Interviewer: What is the target, and where is the site?

Designer: It is a sequence from SPINDLY, a sugar transferase of Salvia splendens, and the site is mostly helical. Structures and binding changes here come from computer predictions, not laboratory measurements.

Interviewer: The target reads: MYQKALKADPTYKLAAECLAIVLTDLGTSLKLAGNTQEGIQKYYEAVKIDPHYDPAYYNLGVVYSEMMQYDTTLNCYEKAAIERPMYVEAYCNMGVIYKNRGDLESAIAYV

The starting nanobody reads: QVQLQESGGGLVQPGGSLRLSCAASGTFSDNYLMGWYRQAPGKERELVASIIVDVRATYAESVEGRFTISRDNVKNTLYLQMNSLKPEDTAMYYCRDDPSGSWGQGTQVTVSS

The predicted pose of the binder on its target:
Amino acid sequence: MYQKALKADPTYKLAAECLAIVLTDLGTSLKLAGNTQEGIQKYYEAVKIDPHYDPAYYNLGVVYSEMMQYDTTLNCYEKAAIERPMYVEAYCNMGVIYKNRGDLESAIAYV
Amino acid sequence: QVQLQESGGGLVQPGGSLRLSCAASGTFSDNYLMGWYRQAPGKERELVASIIVDVRATYAESVEGRFTISRDNVKNTLYLQMNSLKPEDTAMYYCRDDPSGSWGQGTQVTVSS
């Protein structure tokens, strides 16, 4: 309740959106520098600050796919697609994962 | 490493309710992604519900409106409230800490008349 009341403030919402962008960019920079776990942590911090910031969900999916953790990858891409209904990249990547598992019904559903 | 223990499964009639619990111990991030997955005999494991940090829950279409995921950060426990259960909900239910990839042993839910 306390956090929900604070997040209703328009000034907090704008600050949260800006912070989520910065955290996500920092996470990507850390991942590219080889600090993958610190990068992932920044993506989760971005999601905590702005739960509707779809690029953080998408970037989590990408990093987990690189780690071959495909169940987690699918979970992350699905959340990105919920926040951005026409998220072509997320749907295409989900389809590839299902195809590689042999689940052609699910793979077709996302293509 | 995180360790997960599910409980609360059982046999229930159609339309009934169950509450699953997942106790987490060991190394565990408060802000991480957790979920409930299920696997029916002869089927692939599927995501049923997940909660990211403590701010956003999502559900598979087949359970939306009937299942509720929640988390008690003090007890370090993840819950799945399952209402209006149907025979197609029969499966082994698993808790997962998605960042670590850790799975519990599972708890059986059987919905039959």
């Amino acid at each position: 309740m306390y956090q929900k009341a604070l997040k209703a403030d328009p000034t907090y919402k704008l600050a949260a959106e800006c912070l989520a962008i910065v955290l996500t960019d920092l996470g990507t920079s850390l991942k590219l520098a080889g600090n993958t776990q610190e990068g992932i942590q920044k993506y989760y911090e971005a999601v905590k600050i702005d739960p509707h910031y779809d690029p953080a969900y998408y970037n989590l999916g990408v990093v987990y796919s690189e780690m071959m953790q495909y169940d987690t990858t699918l979970n992350c891409y699905e959340k990105a697609a919920i926040e951005r209904p026409m998220y072509v990249e997320a749907y295409c990547n989900m389809g590839v994962i299902y195809k590689n598992r042999g689940d052609l019904e699910s793979a077709i559903a996302y293509v | 490493q995180v360790q997960l223990q599910e409980s609360g499964g059982g046999l229930v009639q159609p339309g009934g309710s169950l509450r699953l619990s997942c106790a987490a111990s060991g190394t565990f991030s408060d802000n991480y992604l957790m979920g409930w997955y299920r696997q029916a005999p002869g089927k692939e494991r599927e995501l049923v519900a997940s909660i990211i940090v403590d701010v956003r829950a999502t559900y598979a279409e087949s359970v939306e409106g009937r299942f509720t995921i929640s988390r008690d950060n003090v007890k370090n426990t993840l819950y799945l409230q399952m209402n209006s259960l149907k025979p197609e909900d029969t499966a082994m239910y698993y808790c997962r800490d998605d960042p670590s990839g850790s799975w519990g042993q599972g708890t059986q839910v059987t919905v039959s008349s």

Designer: Numbering is sequential along each chain, not by an antibody scheme. Each design makes swaps in the parent, the best nanobody so far.

Interviewer: The start has no reliable pose, so no contacts are known. What do N31S in CDR1 and R56G in CDR2 do to predicted binding?

Designer: Decline. The pose stays uncertain, so contacts offer no explanation.

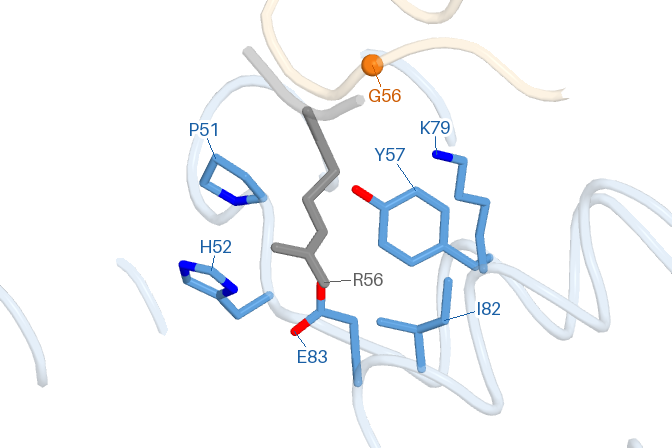
R56G near target Tyr57 and Glu83, with the old side chain gray, the new orange and target residues blue. In every panel, a dashed line is a polar contact in that particular model; some don't hold up in repeat predictions, and the text doesn't count them.

Interviewer: Do Y32K in CDR1 and S50P in CDR2, also without known contacts, make the model less sticky?

Designer: Yes, less sticky, again with no dependable pose to interpret.

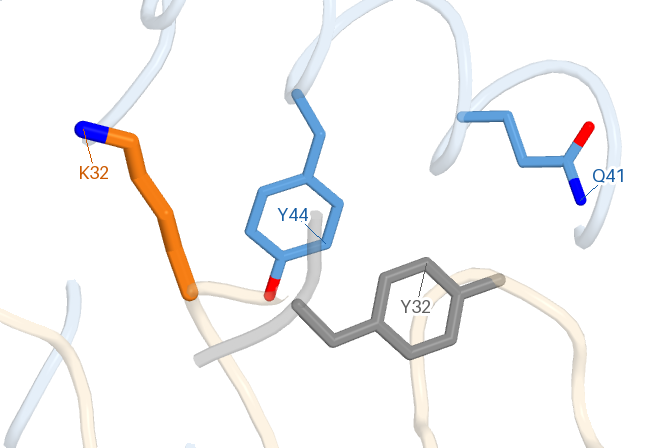
Y32K near target Gln41 and Tyr44.

Interviewer: P99N replaces a CDR3 proline. Does it retain less predicted affinity?

Designer: No, it holds more and becomes the parent. A credible pose appears, with Asn99 hydrogen-bonding to target Tyr64. Proline cannot make that side-chain bond, and removing its ring may also free the loop.

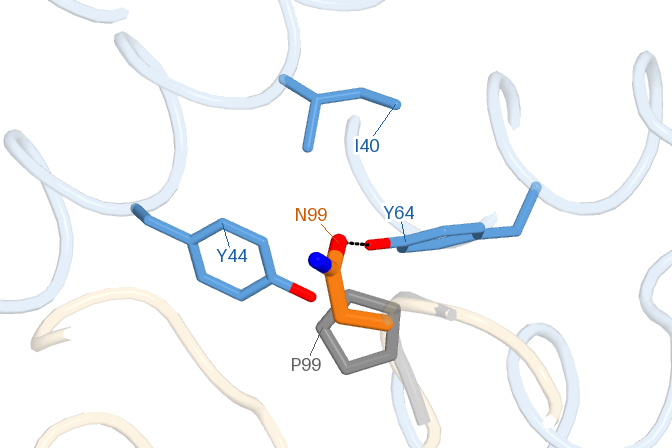
P99N near target Ile40, Tyr44 and Tyr64.

Interviewer: Ile52 in CDR2 rests against target Tyr44, Val47, Tyr57 and Lys79. Asp98 in CDR3 hydrogen-bonds to target Thr72 and Asn75. Would ordering I52V with D98S give me a better predicted binder?

Designer: No, a far worse one, with no reliable pose. Both side chains shrink and may fall short of their partners.

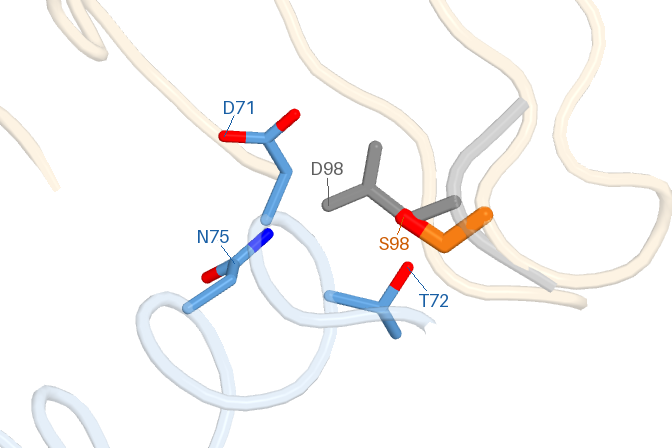
D98S laid onto the parent's pose, near target Asp71, Thr72 and Asn75.

Interviewer: Asn31 hydrogen-bonds to target Gln41 and touches Tyr44, while Arg56 forms a salt bridge with target Glu83. What is the predicted consequence of N31L with R56Y?

Designer: A steep decline. The pose becomes uncertain. Leucine lacks the amide and tyrosine the charge, so either loss could matter.

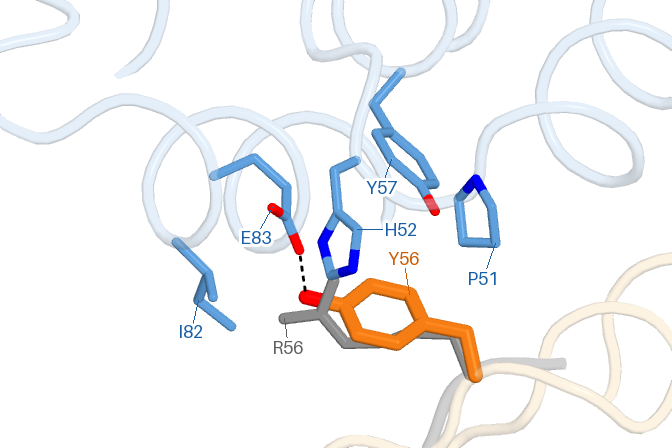
R56Y near target Tyr57, Ile82 and Glu83.

Interviewer: Val53 in CDR2 leans on target Lys48, and Ser100 in CDR3 grazes target Gln69. With V53A and S100N, is the model less sticky?

Designer: Yes. Neither new residue keeps a steady contact, although Asn31 gains a bond to target Lys48 and Leu33 meets target Lys79. Alanine may be too short to replace valine's packing.

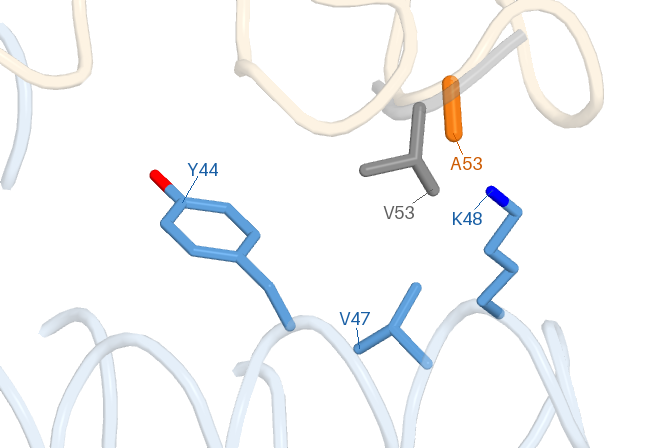
V53A near target Tyr44, Val47 and Lys48.

Interviewer: Ser50 hydrogen-bonds to target Asn75 and Lys79. Does S50F retain less predicted affinity?

Designer: Yes, much less, and no convincing pose remains. The ring removes the bonding hydroxyl and probably crowds a tight polar spot.

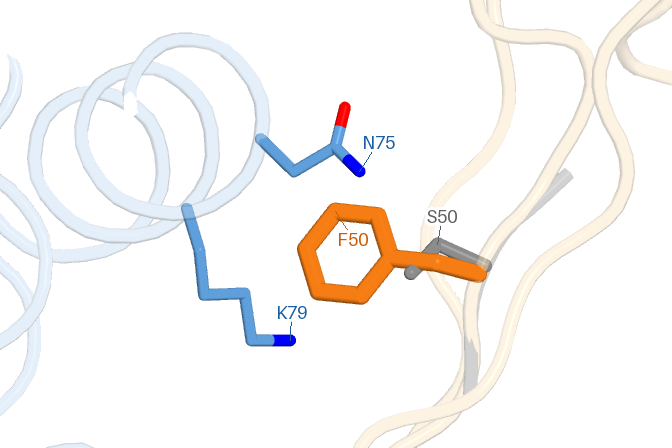
S50F near target Asn75 and Lys79.

Interviewer: Asp98 holds target Thr72 and Asn75, and Asn99 holds target Tyr64. Would D98T with N99L be a better binder, by prediction?

Designer: No, far worse, without a trustworthy pose. Losing a carboxylate and an amide together may undo CDR3's hydrogen bonding.

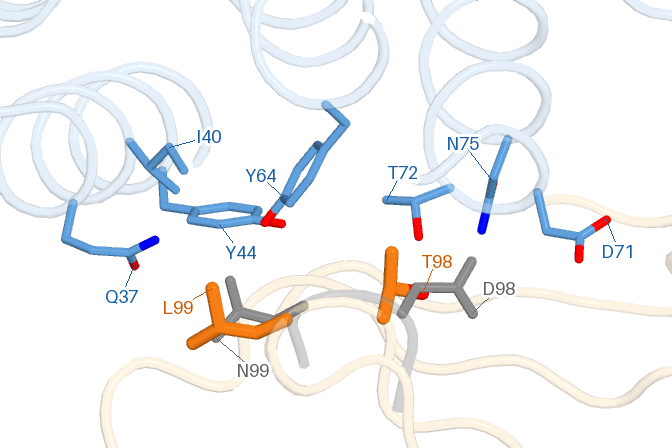
D98T and N99L laid onto the parent's pose, near target Tyr64, Thr72 and Asn75.

Interviewer: Val53 touches target Lys48, and Arg96 in CDR3 hydrogen-bonds to target Thr72. How do V53I and R96S affect computed binding?

Designer: A large decline, leaving the pose unresolved. Serine may not reach Thr72, or isoleucine may crowd its neighbors; the pairing hides which.

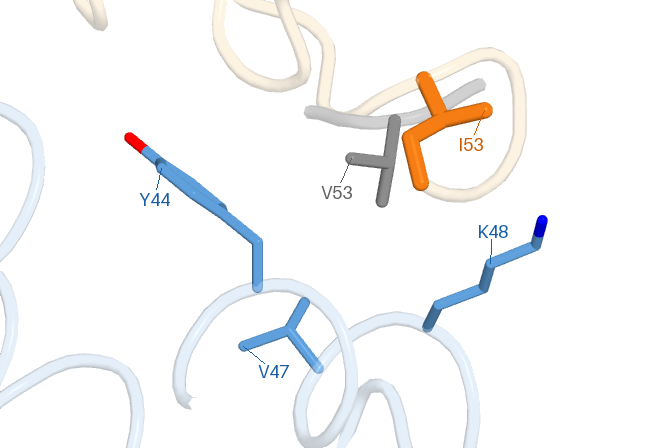
V53I near target Tyr44, Val47 and Lys48.

Interviewer: Arg56 pairs with target Glu83. Does R56Y alone make the model less sticky?

Designer: Yes, far less, with no reliable pose. This swap is damaging even without N31L, probably because neutral tyrosine cannot replace the salt bridge.

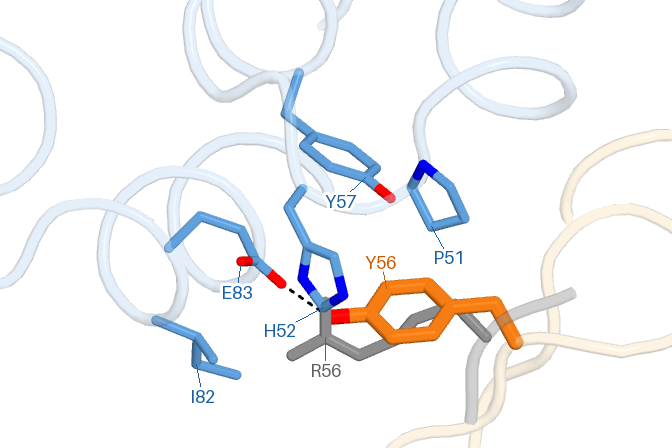
R56Y near target Pro51, Tyr57 and Glu83.

Interviewer: Leu33 in CDR1 lies against target Tyr44 and Asn75. Thr58 in CDR2 hydrogen-bonds to target Lys79 and touches Ile82. Does L33G with T58D retain less predicted affinity?

Designer: No, it holds more and is the new parent. Gly33 only brushes Tyr44, but Asp58 forms a salt bridge with Lys79. Arg56 adds hydrogen bonds to target Tyr57 and the Pro51 backbone. These polar gains may outweigh the lost packing, though neither swap is isolated.

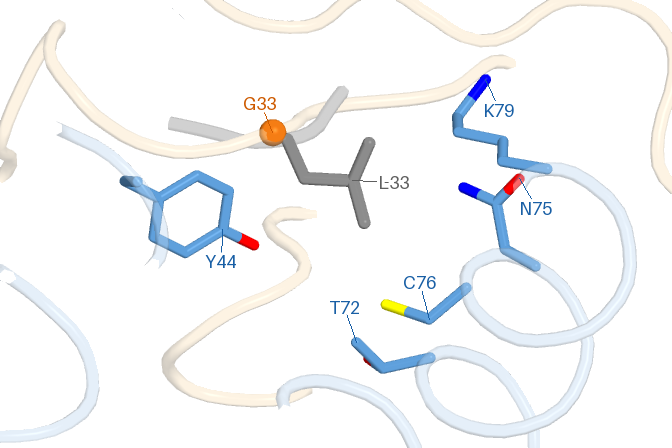
L33G near target Tyr44, Asn75 and Lys79.

Interviewer: Arg56 now bonds to target Pro51, Tyr57, Lys79 and Glu83, while Gly101 in CDR3 skims target Gln69. Would R56K with G101I give a better predicted binder?

Designer: No, a much worse one, with no dependable pose. Lysine keeps the charge but lacks arginine's broad, multi-donor tip. Isoleucine could also strain CDR3.

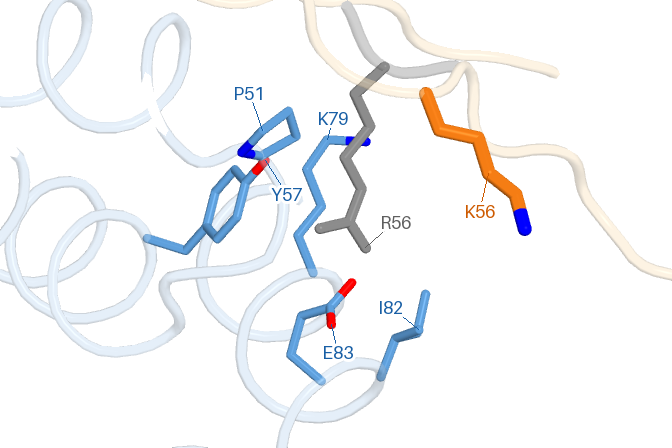
R56K laid onto the parent's pose, near target Pro51, Tyr57 and Glu83.

Interviewer: Gly33 and Gly101 lightly touch target Tyr44 and Gln69, respectively. The predicted effect of G33S with G101A?

Designer: Decline. Ser33 packs against Tyr44, Ala101 still grazes Gln69, and the Asn99 backbone gains a bond to Gln69. However, Arg96 loses its bond to Gln69, and framework Leu47 leaves target Asn75. These mixed shifts give no clear explanation.

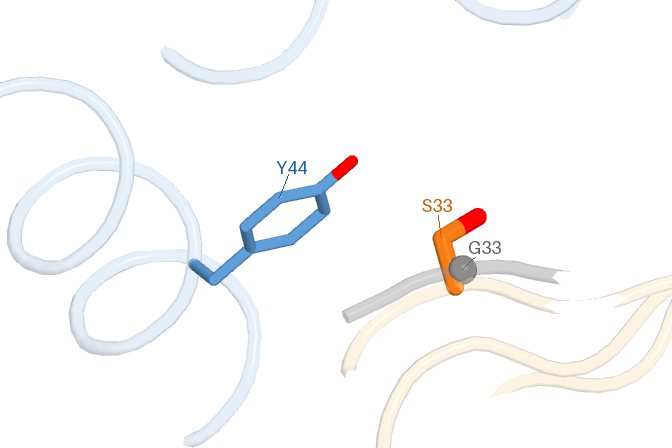
G33S beside target Tyr44.

Interviewer: Gly33 hardly reaches target Tyr44, and Asp98 bonds to target Thr72 and Asn75. With G33F and D98E, is the model less sticky?

Designer: No, stickier, so this becomes the parent. Phe33 nestles among target Tyr44, Thr72, Asn75, Cys76 and Lys79, and Glu98 preserves both hydrogen bonds. Asn31 gains bonds to target Gln41 and Lys48, while a few packing contacts fade elsewhere. The ring plausibly fills vacant space, but glutamate may contribute too.

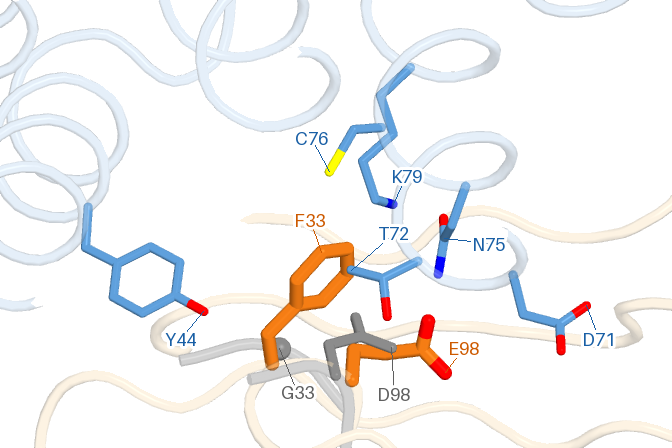
D98E and G33F near target Tyr44, Thr72, Asn75 and Cys76.

Interviewer: Asn99 bonds to target Tyr64 and, through its backbone, to target Gln69. Does N99F retain less predicted affinity?

Designer: Yes, less. Phe99 lies against target Gln41 and Tyr44 instead, and Val53, Val55 and Arg96 each lose a contact. The new packing apparently cannot repay the missing hydrogen bonds.

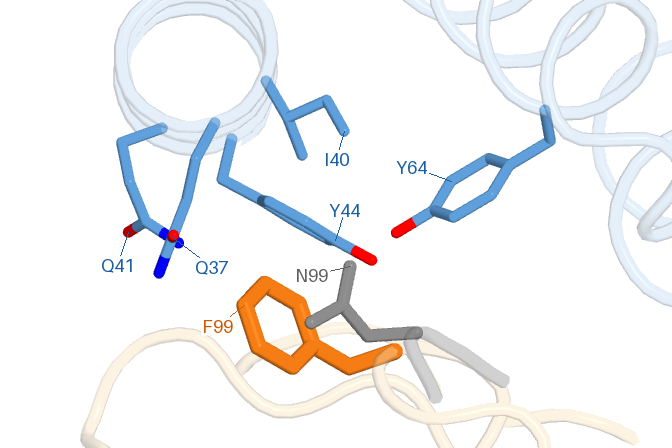
N99F near target Gln41, Tyr44 and Tyr64.

Interviewer: Tyr32 has no lasting target contact. Would ordering Y32V give a better predicted binder?

Designer: No, a roughly equivalent one, so the parent stays. Val32 makes no steady contact either, suggesting this side chain contributes little. Asn31 loses its bond to target Lys48 and Val55 its contact with target Val47, at no evident cost.

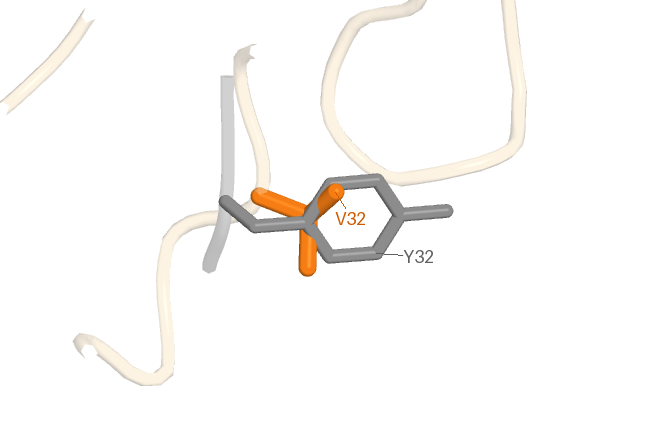
Y32V, with no target residue close enough to draw.

Interviewer: Which design is best overall?

Designer: The one carrying L33F, T58D, D98E and P99N. Its predicted binding is far better than the start's, though confidence in the interface is only moderate. It reads: QVQLQESGGGLVQPGGSLRLSCAASGTFSDNYFMGWYRQAPGKERELVASIIVDVRADYAESVEGRFTISRDNVKNTLYLQMNSLKPEDTAMYYCRDENSGSWGQGTQVTVSS

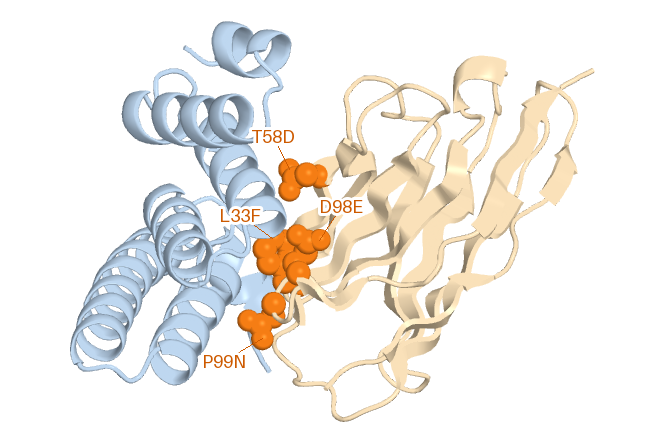
The final complex, target pale blue and binder pale orange, with side chains changed from the start as orange spheres.

Interviewer: What does this target want from a binder?

Designer: The predictions favor a packed center with polar bonds around it. Binder Phe33, Ile52, Val53 and Val55 supply nonpolar cover across target Tyr44, Val47 and their neighbors. Binder Arg56 and Asp58 offer complementary charges to target Glu83 and Lys79, while a small hydroxyl at 50 serves Asn75 and Lys79.

In CDR3, they favor arginine at 96 and an acid at 98, around target Thr72 and Asn75, and asparagine at 99 for target Tyr64. In CDR1, Asn31 bonds to target Gln41, while position 32 tolerates valine.

They disfavor aromatic rings at 50, 56 and 99, each tried as a single swap. Shortening 98, resizing 53, placing lysine at 56 and enlarging Gly101 also look risky, but that evidence comes only from paired swaps.